# Nanobody substitutions against a Fusobacteriales methylenetetrahydrofolate reductase

The target is methylenetetrahydrofolate reductase from Fusobacteriales, an enzyme of folate metabolism; the sequence used may cover only one domain.

Target sequence: MKNKVEAGTDFLTSQMFFDNDIFIKFKEKAEKLDIKVPLVAGIMPVTNAKQIKRIIELSKCSVPQKLDKLLEKYGDNPESMKKAGIMYASEQIIELLAYGIKGIHIYTMNKPEIAKEIMKNIEFAR

The binder is a 113-residue nanobody with three binding loops, CDR1 to CDR3.

Starting sequence: QVQLVESGGGLVQPGRSLRLSCAASGYTFDIFVMAWYRQAPGKQRELVASIFSSGNTNYADSVKGRFTISRDNGKNTVYLQMNSLKPEDTAVYYCNVNVDDYWGQGTQVTVSS

A model of the two together, with the target as the first chain:
Amino acid sequence: MKNKVEAGTDFLTSQMFFDNDIFIKFKEKAEKLDIKVPLVAGIMPVTNAKQIKRIIELSKCSVPQKLDKLLEKYGDNPESMKKAGIMYASEQIIELLAYGIKGIHIYTMNKPEIAKEIMKNIEFAR
Amino acid sequence: QVQLVESGGGLVQPGRSLRLSCAASGYTFDIFVMAWYRQAPGKQRELVASIFSSGNTNYADSVKGRFTISRDNGKNTVYLQMNSLKPEDTAVYYCNVNVDDYWGQGTQVTVSS
């Protein structure tokens, strides 16, 4: 399994993902391997098109068509991209919660106000 | 106050090794990716290697098999083991965190006979 528990951590983190099915499959593999540490879904808010395109290059992670369309349409408008990214991350989290995933971590990207907005959006589902 | 401190550079002969390190301090948030870039005189800064919190790594083609990136998540430190150094590896090496606009001062690596 590529996403092994690192020394000094109390949780197992998947590869970076923008498609929730990737995390769900990771969870299924961990269960089959009887991995007992908590699983945490690390959510990356896609609020800065330049930064996220660089991250995608670095990670070679897959990009769902839905996200690709948002980047194409809104990526050149910082405020629109920020709002679209917040909603995308919020929807990811709501879906994971519906699947019974309990460990969610939001990467702040040095912008805690973005995480605050996401937490506001998902409050009803917690 | 975020700080990135690179170290481990120096002057070495071709074929030798160096180990670079970068300590990231002042981060109160999770670091999901750390990377090494380099900039040779008259050239643009280029990605050398990256490592994610998951342990996944990526390398520029020019350094594959010679360089190894690693990180210590407990100390927010990233390393670059550089083996079989070539004159073409001569550059200032910079670390970067979360693909942010913050850059350290860099550490000079010079490979010359």

The site on the target comprises helical residues (K4, K50, Q51, R54, I55, L58, S59), strand residues (H105, I106) and loop residues (S14 to M16, M44, K60, Y107 to N110). Numbering is sequential along each chain and follows no antibody scheme.

All structures and outcomes here are model predictions, not experimental results. Each round changes the reference, meaning the best design so far, and is judged against it. Changes always concern the binder, and target residues are labelled as such.

## Round 1: N56D

N56D gives a CDR2 amide position a negative charge. The starting design cannot be placed reliably on the target, so N56 has no known partner. The mutant should bind less avidly than the reference. Its placement is also uncertain, leaving no contacts to explain the loss.

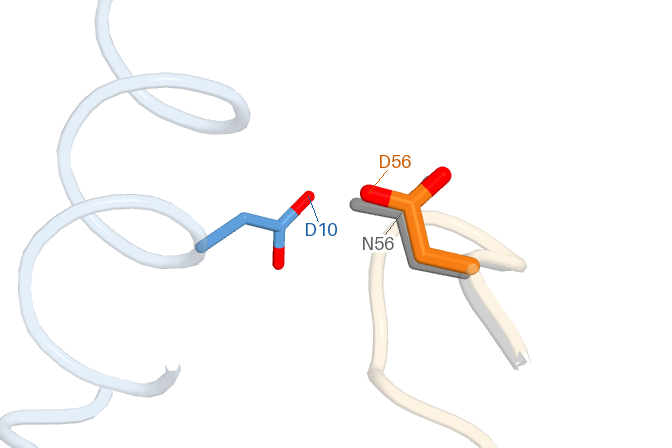
N56D near target D10, with the old binder overlaid on the new pose; in all close-ups the old side chain is gray, the new one orange and target residues blue. The close-ups each come from a single predicted structure, whose polar contacts are dashed; the text goes by what most predictions agree on, which may be fewer bonds.

## Round 2: S50D+F52Y+D100E

This round adds an acid and an aromatic hydroxyl to CDR2 and lengthens a CDR3 acid, all at positions without established contacts. The variant shows poorer predicted binding. It too lacks a dependable pose, and no single change can be blamed.

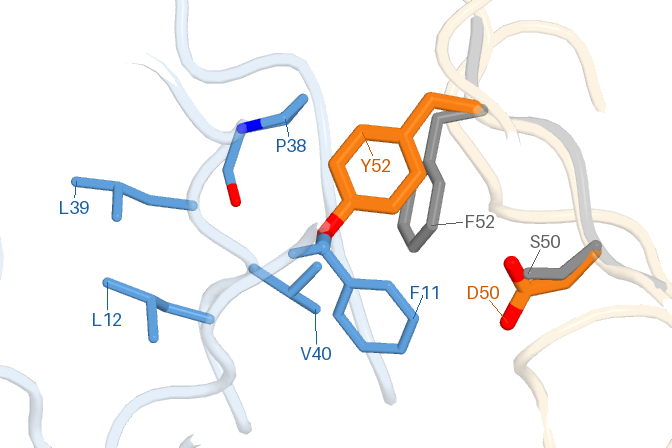
F52Y and S50D near target F11, L12 and P38 to V40, with the old binder overlaid on the new pose.

## Round 3: S54N

S54N replaces a CDR2 hydroxyl, whose partners are unknown, with a larger amide. Given this change, the model would expect essentially unaltered binding. The pose remains unresolved, and the starting design stays the reference.

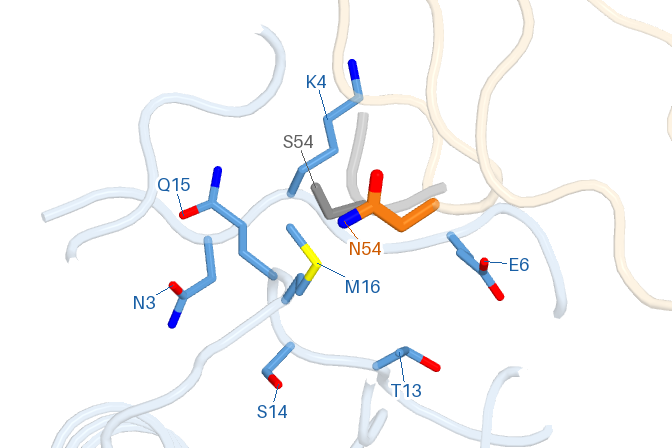
S54N near target N3, K4, E6 and T13 to M16.

## Round 4: V99S

V99S exchanges a branched, nonpolar CDR3 residue with no assigned contacts for a small polar one. It makes predicted binding stronger and is carried forward. A credible pose now emerges, in which the backbone of S99 hydrogen-bonds to target R54 and the residue rests against target I55. Because the bond uses the main chain, serine probably helps by letting the loop settle against the helix.

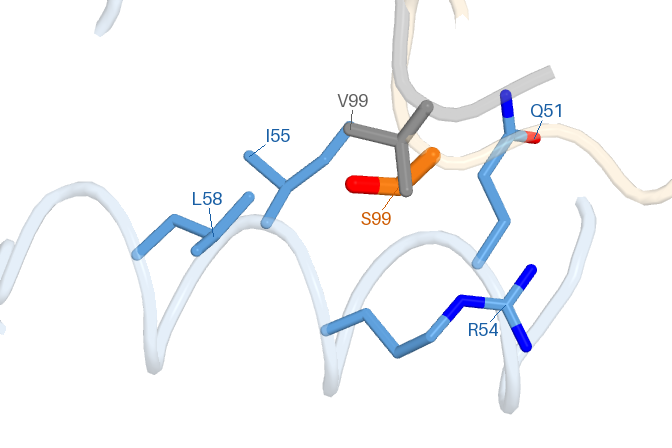
V99S with target Q51, R54, I55 and L58.

## Round 5: D30M

In CDR1, D30 hydrogen-bonds to target H105 and lies against target Y107 and T108. The D30M mutant should bind about as well as the reference, and is not retained. Methionine keeps only the Y107 contact. Either nonpolar contact compensates for the lost bond, or that bond contributes little.

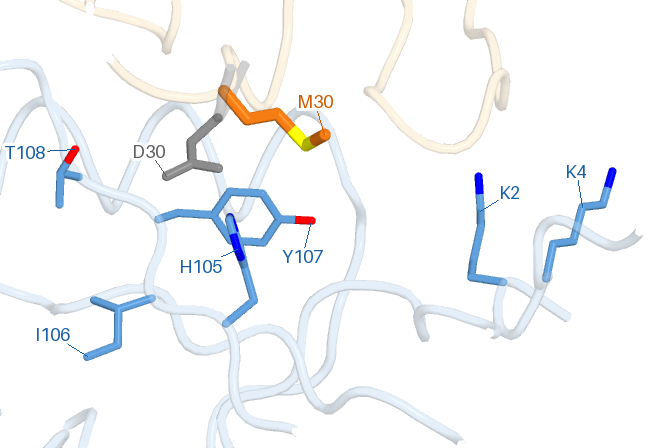
D30M with target K2, K4 and H105 to T108.

## Round 6: N58K+S99F

N58, in CDR2, hydrogen-bonds to the backbone of target L58, while S99 meets target R54 and I55. The N58K+S99F variant shows far poorer predicted binding, and the model can no longer place it reliably. Phenylalanine may crowd the helix, and lysine may be repelled by nearby target K60, but the effects cannot be separated.

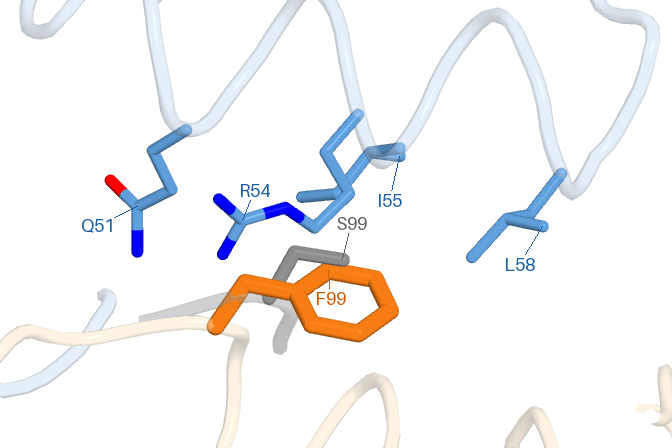
S99F with target Q51, R54, I55 and L58.

## Round 7: S54D+N98D+S99V

Binder S54 hydrogen-bonds to target Q15. In CDR3, N98 bonds through its backbone to target Q51 and touches target M109, and S99 adjoins target R54 and I55. Given S54D+N98D+S99V, the model would expect diminished binding. The pose becomes uncertain again. Restoring valine could suffice to explain this, although the two new acids may contribute.

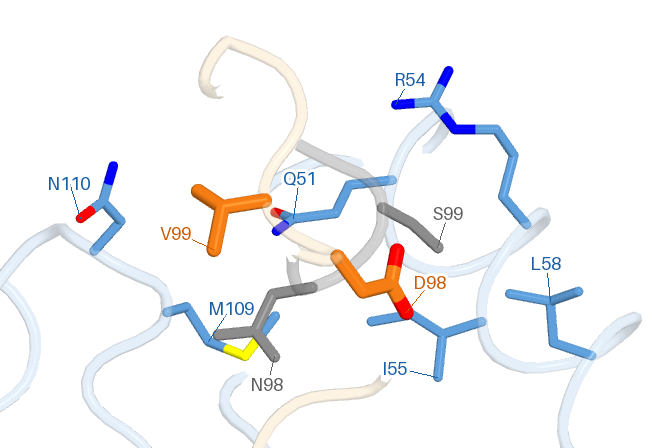
N98D and S99V overlaid on the earlier pose, with target Q51, R54, I55, L58, M109 and N110.

## Round 8: G26L+D101A

G26, in CDR1, only grazes target N110, whereas D101, in CDR3, forms a salt bridge with target R54. G26L+D101A makes predicted binding much weaker, and no dependable pose survives. Removing the charge pair is a plausible cause, though replacing a flexible glycine could also distort CDR1.

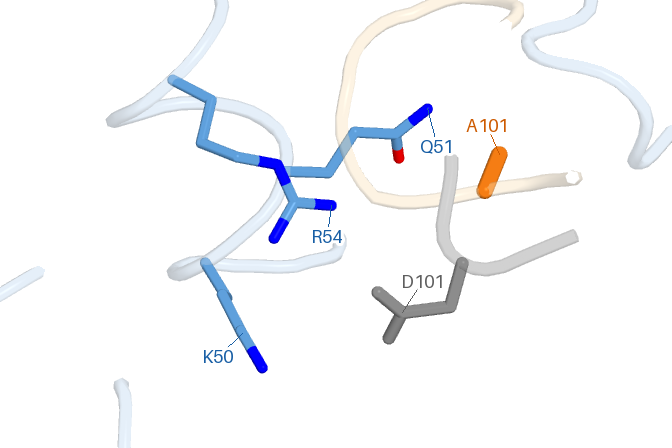
D101A overlaid on the earlier pose, with target K50, Q51 and R54.

## Round 9: Y27E+F52L+S53I

Y27, in CDR1, rests on target N110. In CDR2, F52 covers target L58 and S59, and S53 brushes target Y107. The Y27E+F52L+S53I mutant should bind more avidly and becomes the reference.

E27 now makes only slight contact with target N110, L52 keeps just target S59, and I53 skims target E6 and Y107. Binder S50 gains contact with target L58. A small shift of CDR2 may help, but these mostly lighter contacts do not explain the gain.

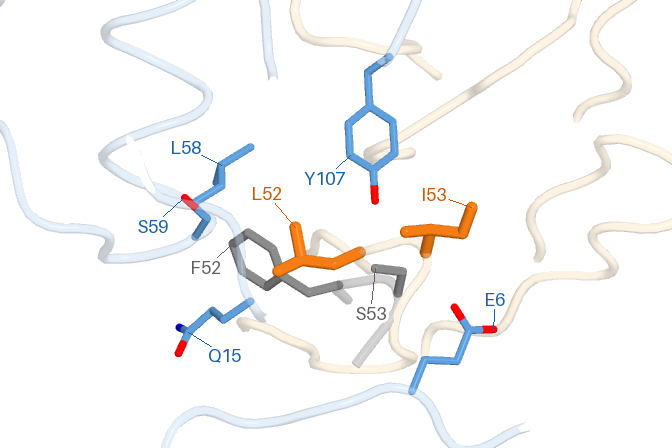
F52L and S53I with target E6, Q15, L58, S59 and Y107.

## Round 10: F29L+L52P

F29, in CDR1, lightly touches target T108 and N110, and L52 lies against target S59. The F29L+L52P variant shows much poorer predicted binding, with no trustworthy placement. Proline restricts the backbone and removes its amide hydrogen, so it may deform CDR2; an effect of F29L cannot be excluded.

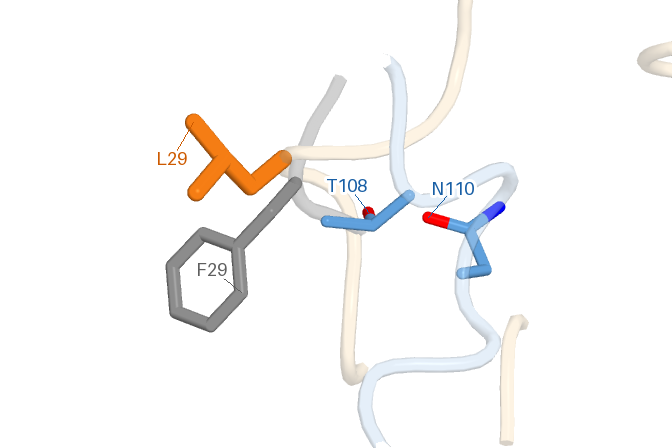
F29L overlaid on the earlier pose, with target T108 and N110.

## Round 11: S50E+N58D

Binder S50 sits against target L58, and binder N58 hydrogen-bonds to that leucine's backbone and to target K60. Given S50E+N58D, the model would expect sharply diminished binding. The pose is lost. Although aspartate might pair with the lysine, it cannot donate hydrogen bonds as asparagine does, and glutamate likely suits the neighbouring leucine poorly.

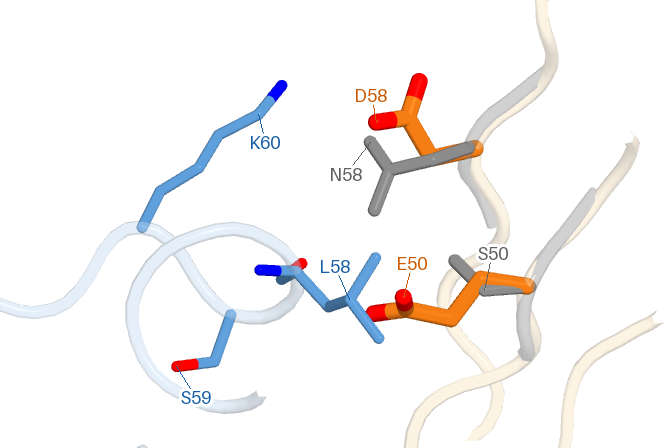
N58D and S50E overlaid on the earlier pose, with target L58, S59 and K60.

## Round 12: E27Y+F32L+L52F

E27 grazes target N110, and L52 touches target S59. F32, in CDR1, occupies a hydrophobic patch formed by target M16, M44, I55 and Y107. E27Y+F32L+L52F makes predicted binding stronger, and all three changes are kept.

Y27 again rests on target N110. L32 trades target I55 for M109, while the restored F52 spans target M16, I55, L58 and S59. Binder V2 and D30 lose contact with target N110 and T108 respectively, and N58 loses its bond to the target backbone. Since two changes are reversions, this design differs from that of round 4 only by F32L and S53I. The smaller leucine may leave room for F52 to reach further into the patch.

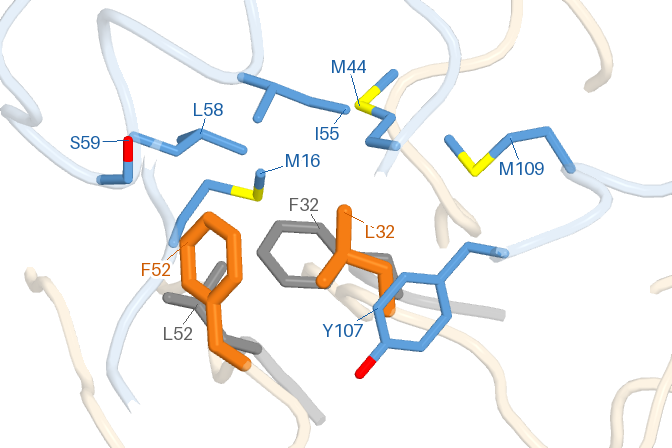
F32L and L52F with target M16, M44, I55, L58, S59, Y107 and M109.

## Round 13: L32V+F52M+D101A

L32 and F52 share the hydrophobic patch, and D101 now forms salt bridges with target K50 and R54. The L32V+F52M+D101A mutant should bind far less avidly. V32 no longer reaches target M16, M52 retains only target S59, and A101 has no lasting partner. Nonpolar coverage and charge pairing are lost together, and both probably matter.

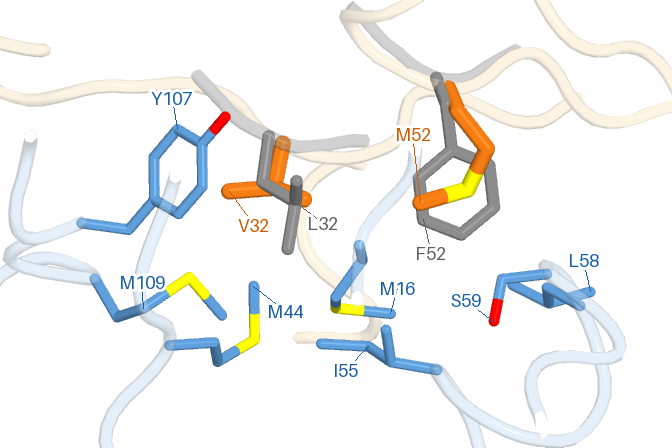
L32V and F52M with target M16, M44, I55, L58, S59, Y107 and M109.

## Round 14: F29H+I53S

F29 has no persistent target contact at this stage, and I53 leans on target Y107. The F29H+I53S variant shows better predicted binding and becomes the reference. The restored S53 hydrogen-bonds to target Y107, and the backbone of binder D100 gains a bond to target R54. These bonds may account for the improvement. H29 has no steady partner either, so any contribution from it is presumably indirect.

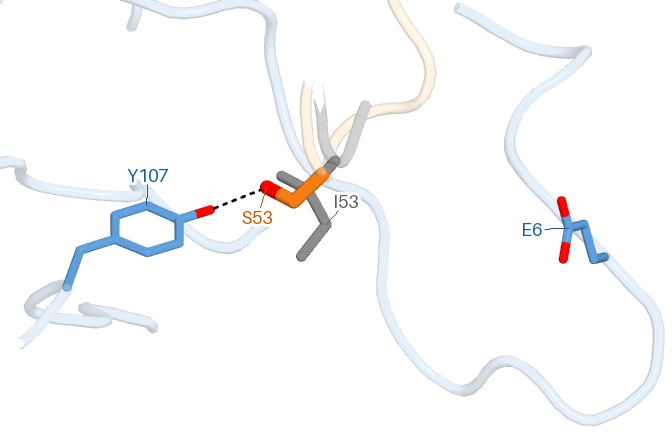
I53S with target E6 and Y107.

## Round 15: L32Y+G55V

L32 now contacts target M16, M44, I55, Y107 and M109, while G55, in CDR2, brushes target K4. Given L32Y+G55V, the model would expect greatly diminished binding.

Y32 loses target M109, and binder F52 loses target M16 and I55. V55 meets target E6, and N58 regains its bond to the backbone of target L58, evidently without compensating. The larger ring may displace F52, although replacing glycine could also reshape CDR2.

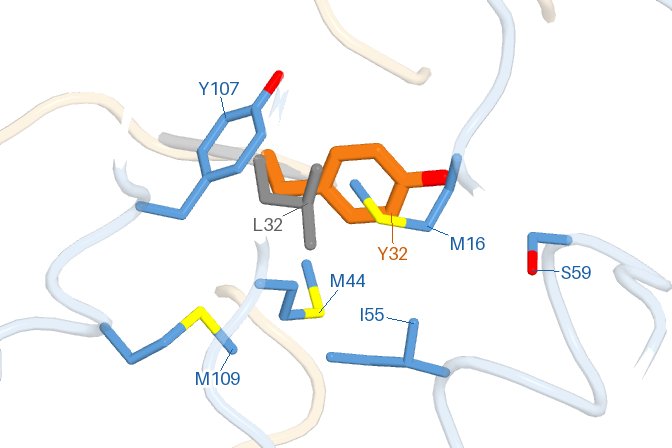
L32Y with target M16, M44, I55, S59, Y107 and M109.

## Round 16: N56R+N98D+S99V

N56 lies against target Q15, N98 engages target Q51 and M109, and S99 bonds to target R54 while touching I55. N56R+N98D+S99V makes predicted binding much weaker.

R56 moves to target S59 and bonds to its backbone, D98 preserves its predecessor's contacts, and binder H29 gains target T108. V99 still touches the helix, but the backbone bonds from binder positions 99 and 100 to target R54 disappear. As in round 4, this suggests that valine hinders the seating of CDR3, though it is not isolated here.

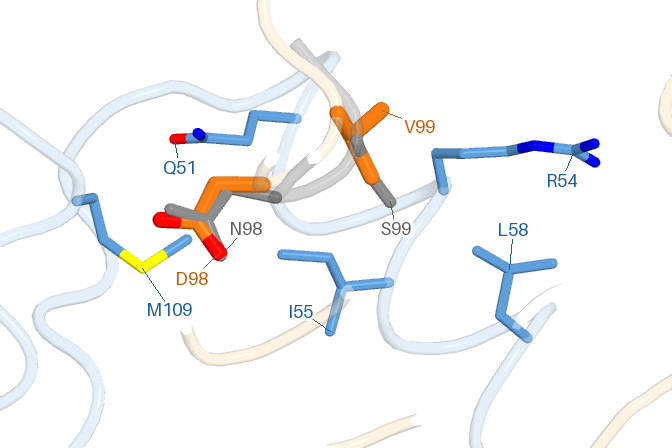
S99V and N98D with target Q51, R54, I55, L58 and M109.

## Round 17: L32F+S53D+S99A

L32 fills the hydrophobic patch, S53 bonds to target Y107, and S99 lies along target R54 and I55. The L32F+S53D+S99A mutant should bind less avidly.

D53 and A99 preserve those contacts, but F32 misses target I55 and M109. Binder F52 again loses target M16 and I55, and S50 loses target L58. The resemblance to round 15 suggests that an aromatic residue at position 32 competes with F52 for space.

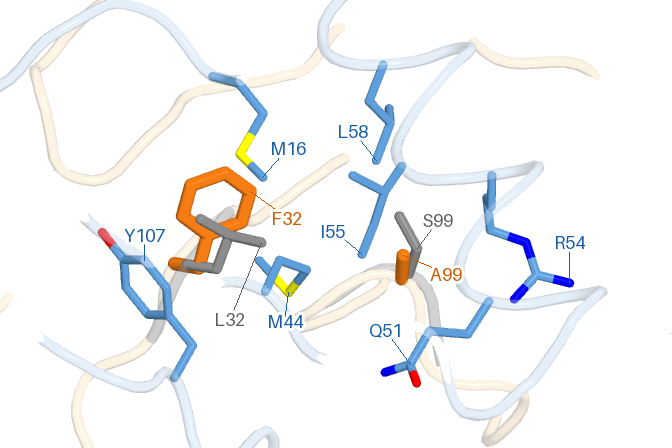
L32F and S99A with target M16, M44, Q51, R54, I55, L58 and Y107.

## Round 18: D30N+N56K+S99T

D30 now touches target Y107 and hydrogen-bonds to both the side chain and backbone of target T108. N56 meets target Q15, and S99 meets target R54 and I55. The D30N+N56K+S99T variant shows poorer predicted binding.

N30 gives up the T108 bonds for one to target H105. K56 adds a bond to the backbone of target S59, and T99 adds one to that of target Q51 while reaching L58. Binder D100, however, loses its bond to target R54, as it does beside valine, which implicates branching at position 99. The added contacts apparently fail to offset the losses.

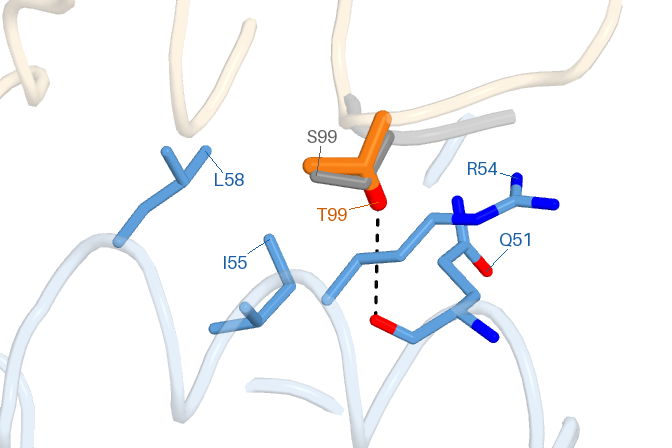
S99T with target Q51, R54, I55 and L58.

## Round 19: F52M+N58R

F52 covers target M16, I55, L58 and S59, and N58 hydrogen-bonds to target K60. Given F52M+N58R, the model would expect diminished binding. M52 keeps only target M16 and S59. R58 bonds to the backbone of target L58 and lies against K60 without bonding to it. Thinner hydrophobic coverage and adjacent positive charges are both plausible costs.

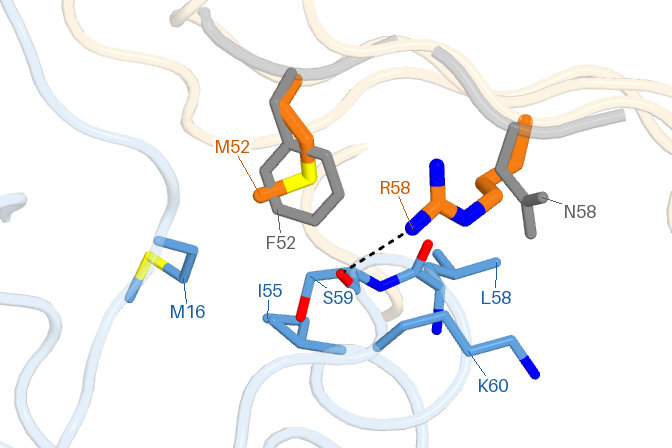
F52M and N58R with target M16, I55, L58, S59 and K60.

## The resulting design: F29H+F32L+V99S

The best design is that of round 14, which differs from the start by F29H+F32L+V99S. It is predicted to bind far better than the starting nanobody, and its interface is modelled with confidence. Only V99S has a benefit shown in isolation.

Final sequence: QVQLVESGGGLVQPGRSLRLSCAASGYTHDILVMAWYRQAPGKQRELVASIFSSGNTNYADSVKGRFTISRDNGKNTVYLQMNSLKPEDTAVYYCNVNSDDYWGQGTQVTVSS

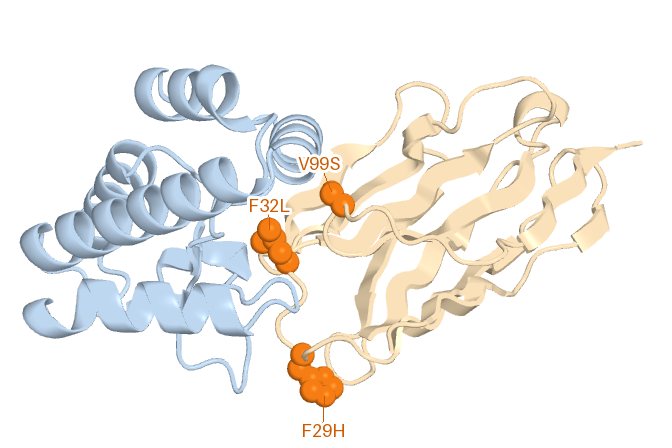
The final complex, with the target pale blue, the binder pale orange and side chains that differ from the start as orange spheres.

## What the target wants from a binder

The predictions favor a hydrophobic centre, with leucine at binder position 32 against target M16, M44, I55, Y107 and M109, and phenylalanine at 52 against target M16, I55, L58 and S59. Framework L47 and a small residue at 50 cover target L58.

Along the target helix, they favor serine at 99, which appears to let the backbone at 98 to 100 bond to target Q51 and R54, and aspartate at 101 to pair with target K50 and R54.

The rim suits modest polar side chains: binder S53 for target Y107, N56 for Q15, N58 for K60, and T28 and D30 for T108, although methionine is tolerated at 30 in an earlier design. Binder Y27 and the backbone of T28 engage target N110.

The predictions disfavor valine at 99 and, less certainly because the changes come in combination, threonine or phenylalanine there. With the same caveat, they argue against aromatics or valine at 32, proline or methionine at 52, charges at 50, 56 or 58, replacement of the glycines at 26 and 55, and removal of the acid at 101.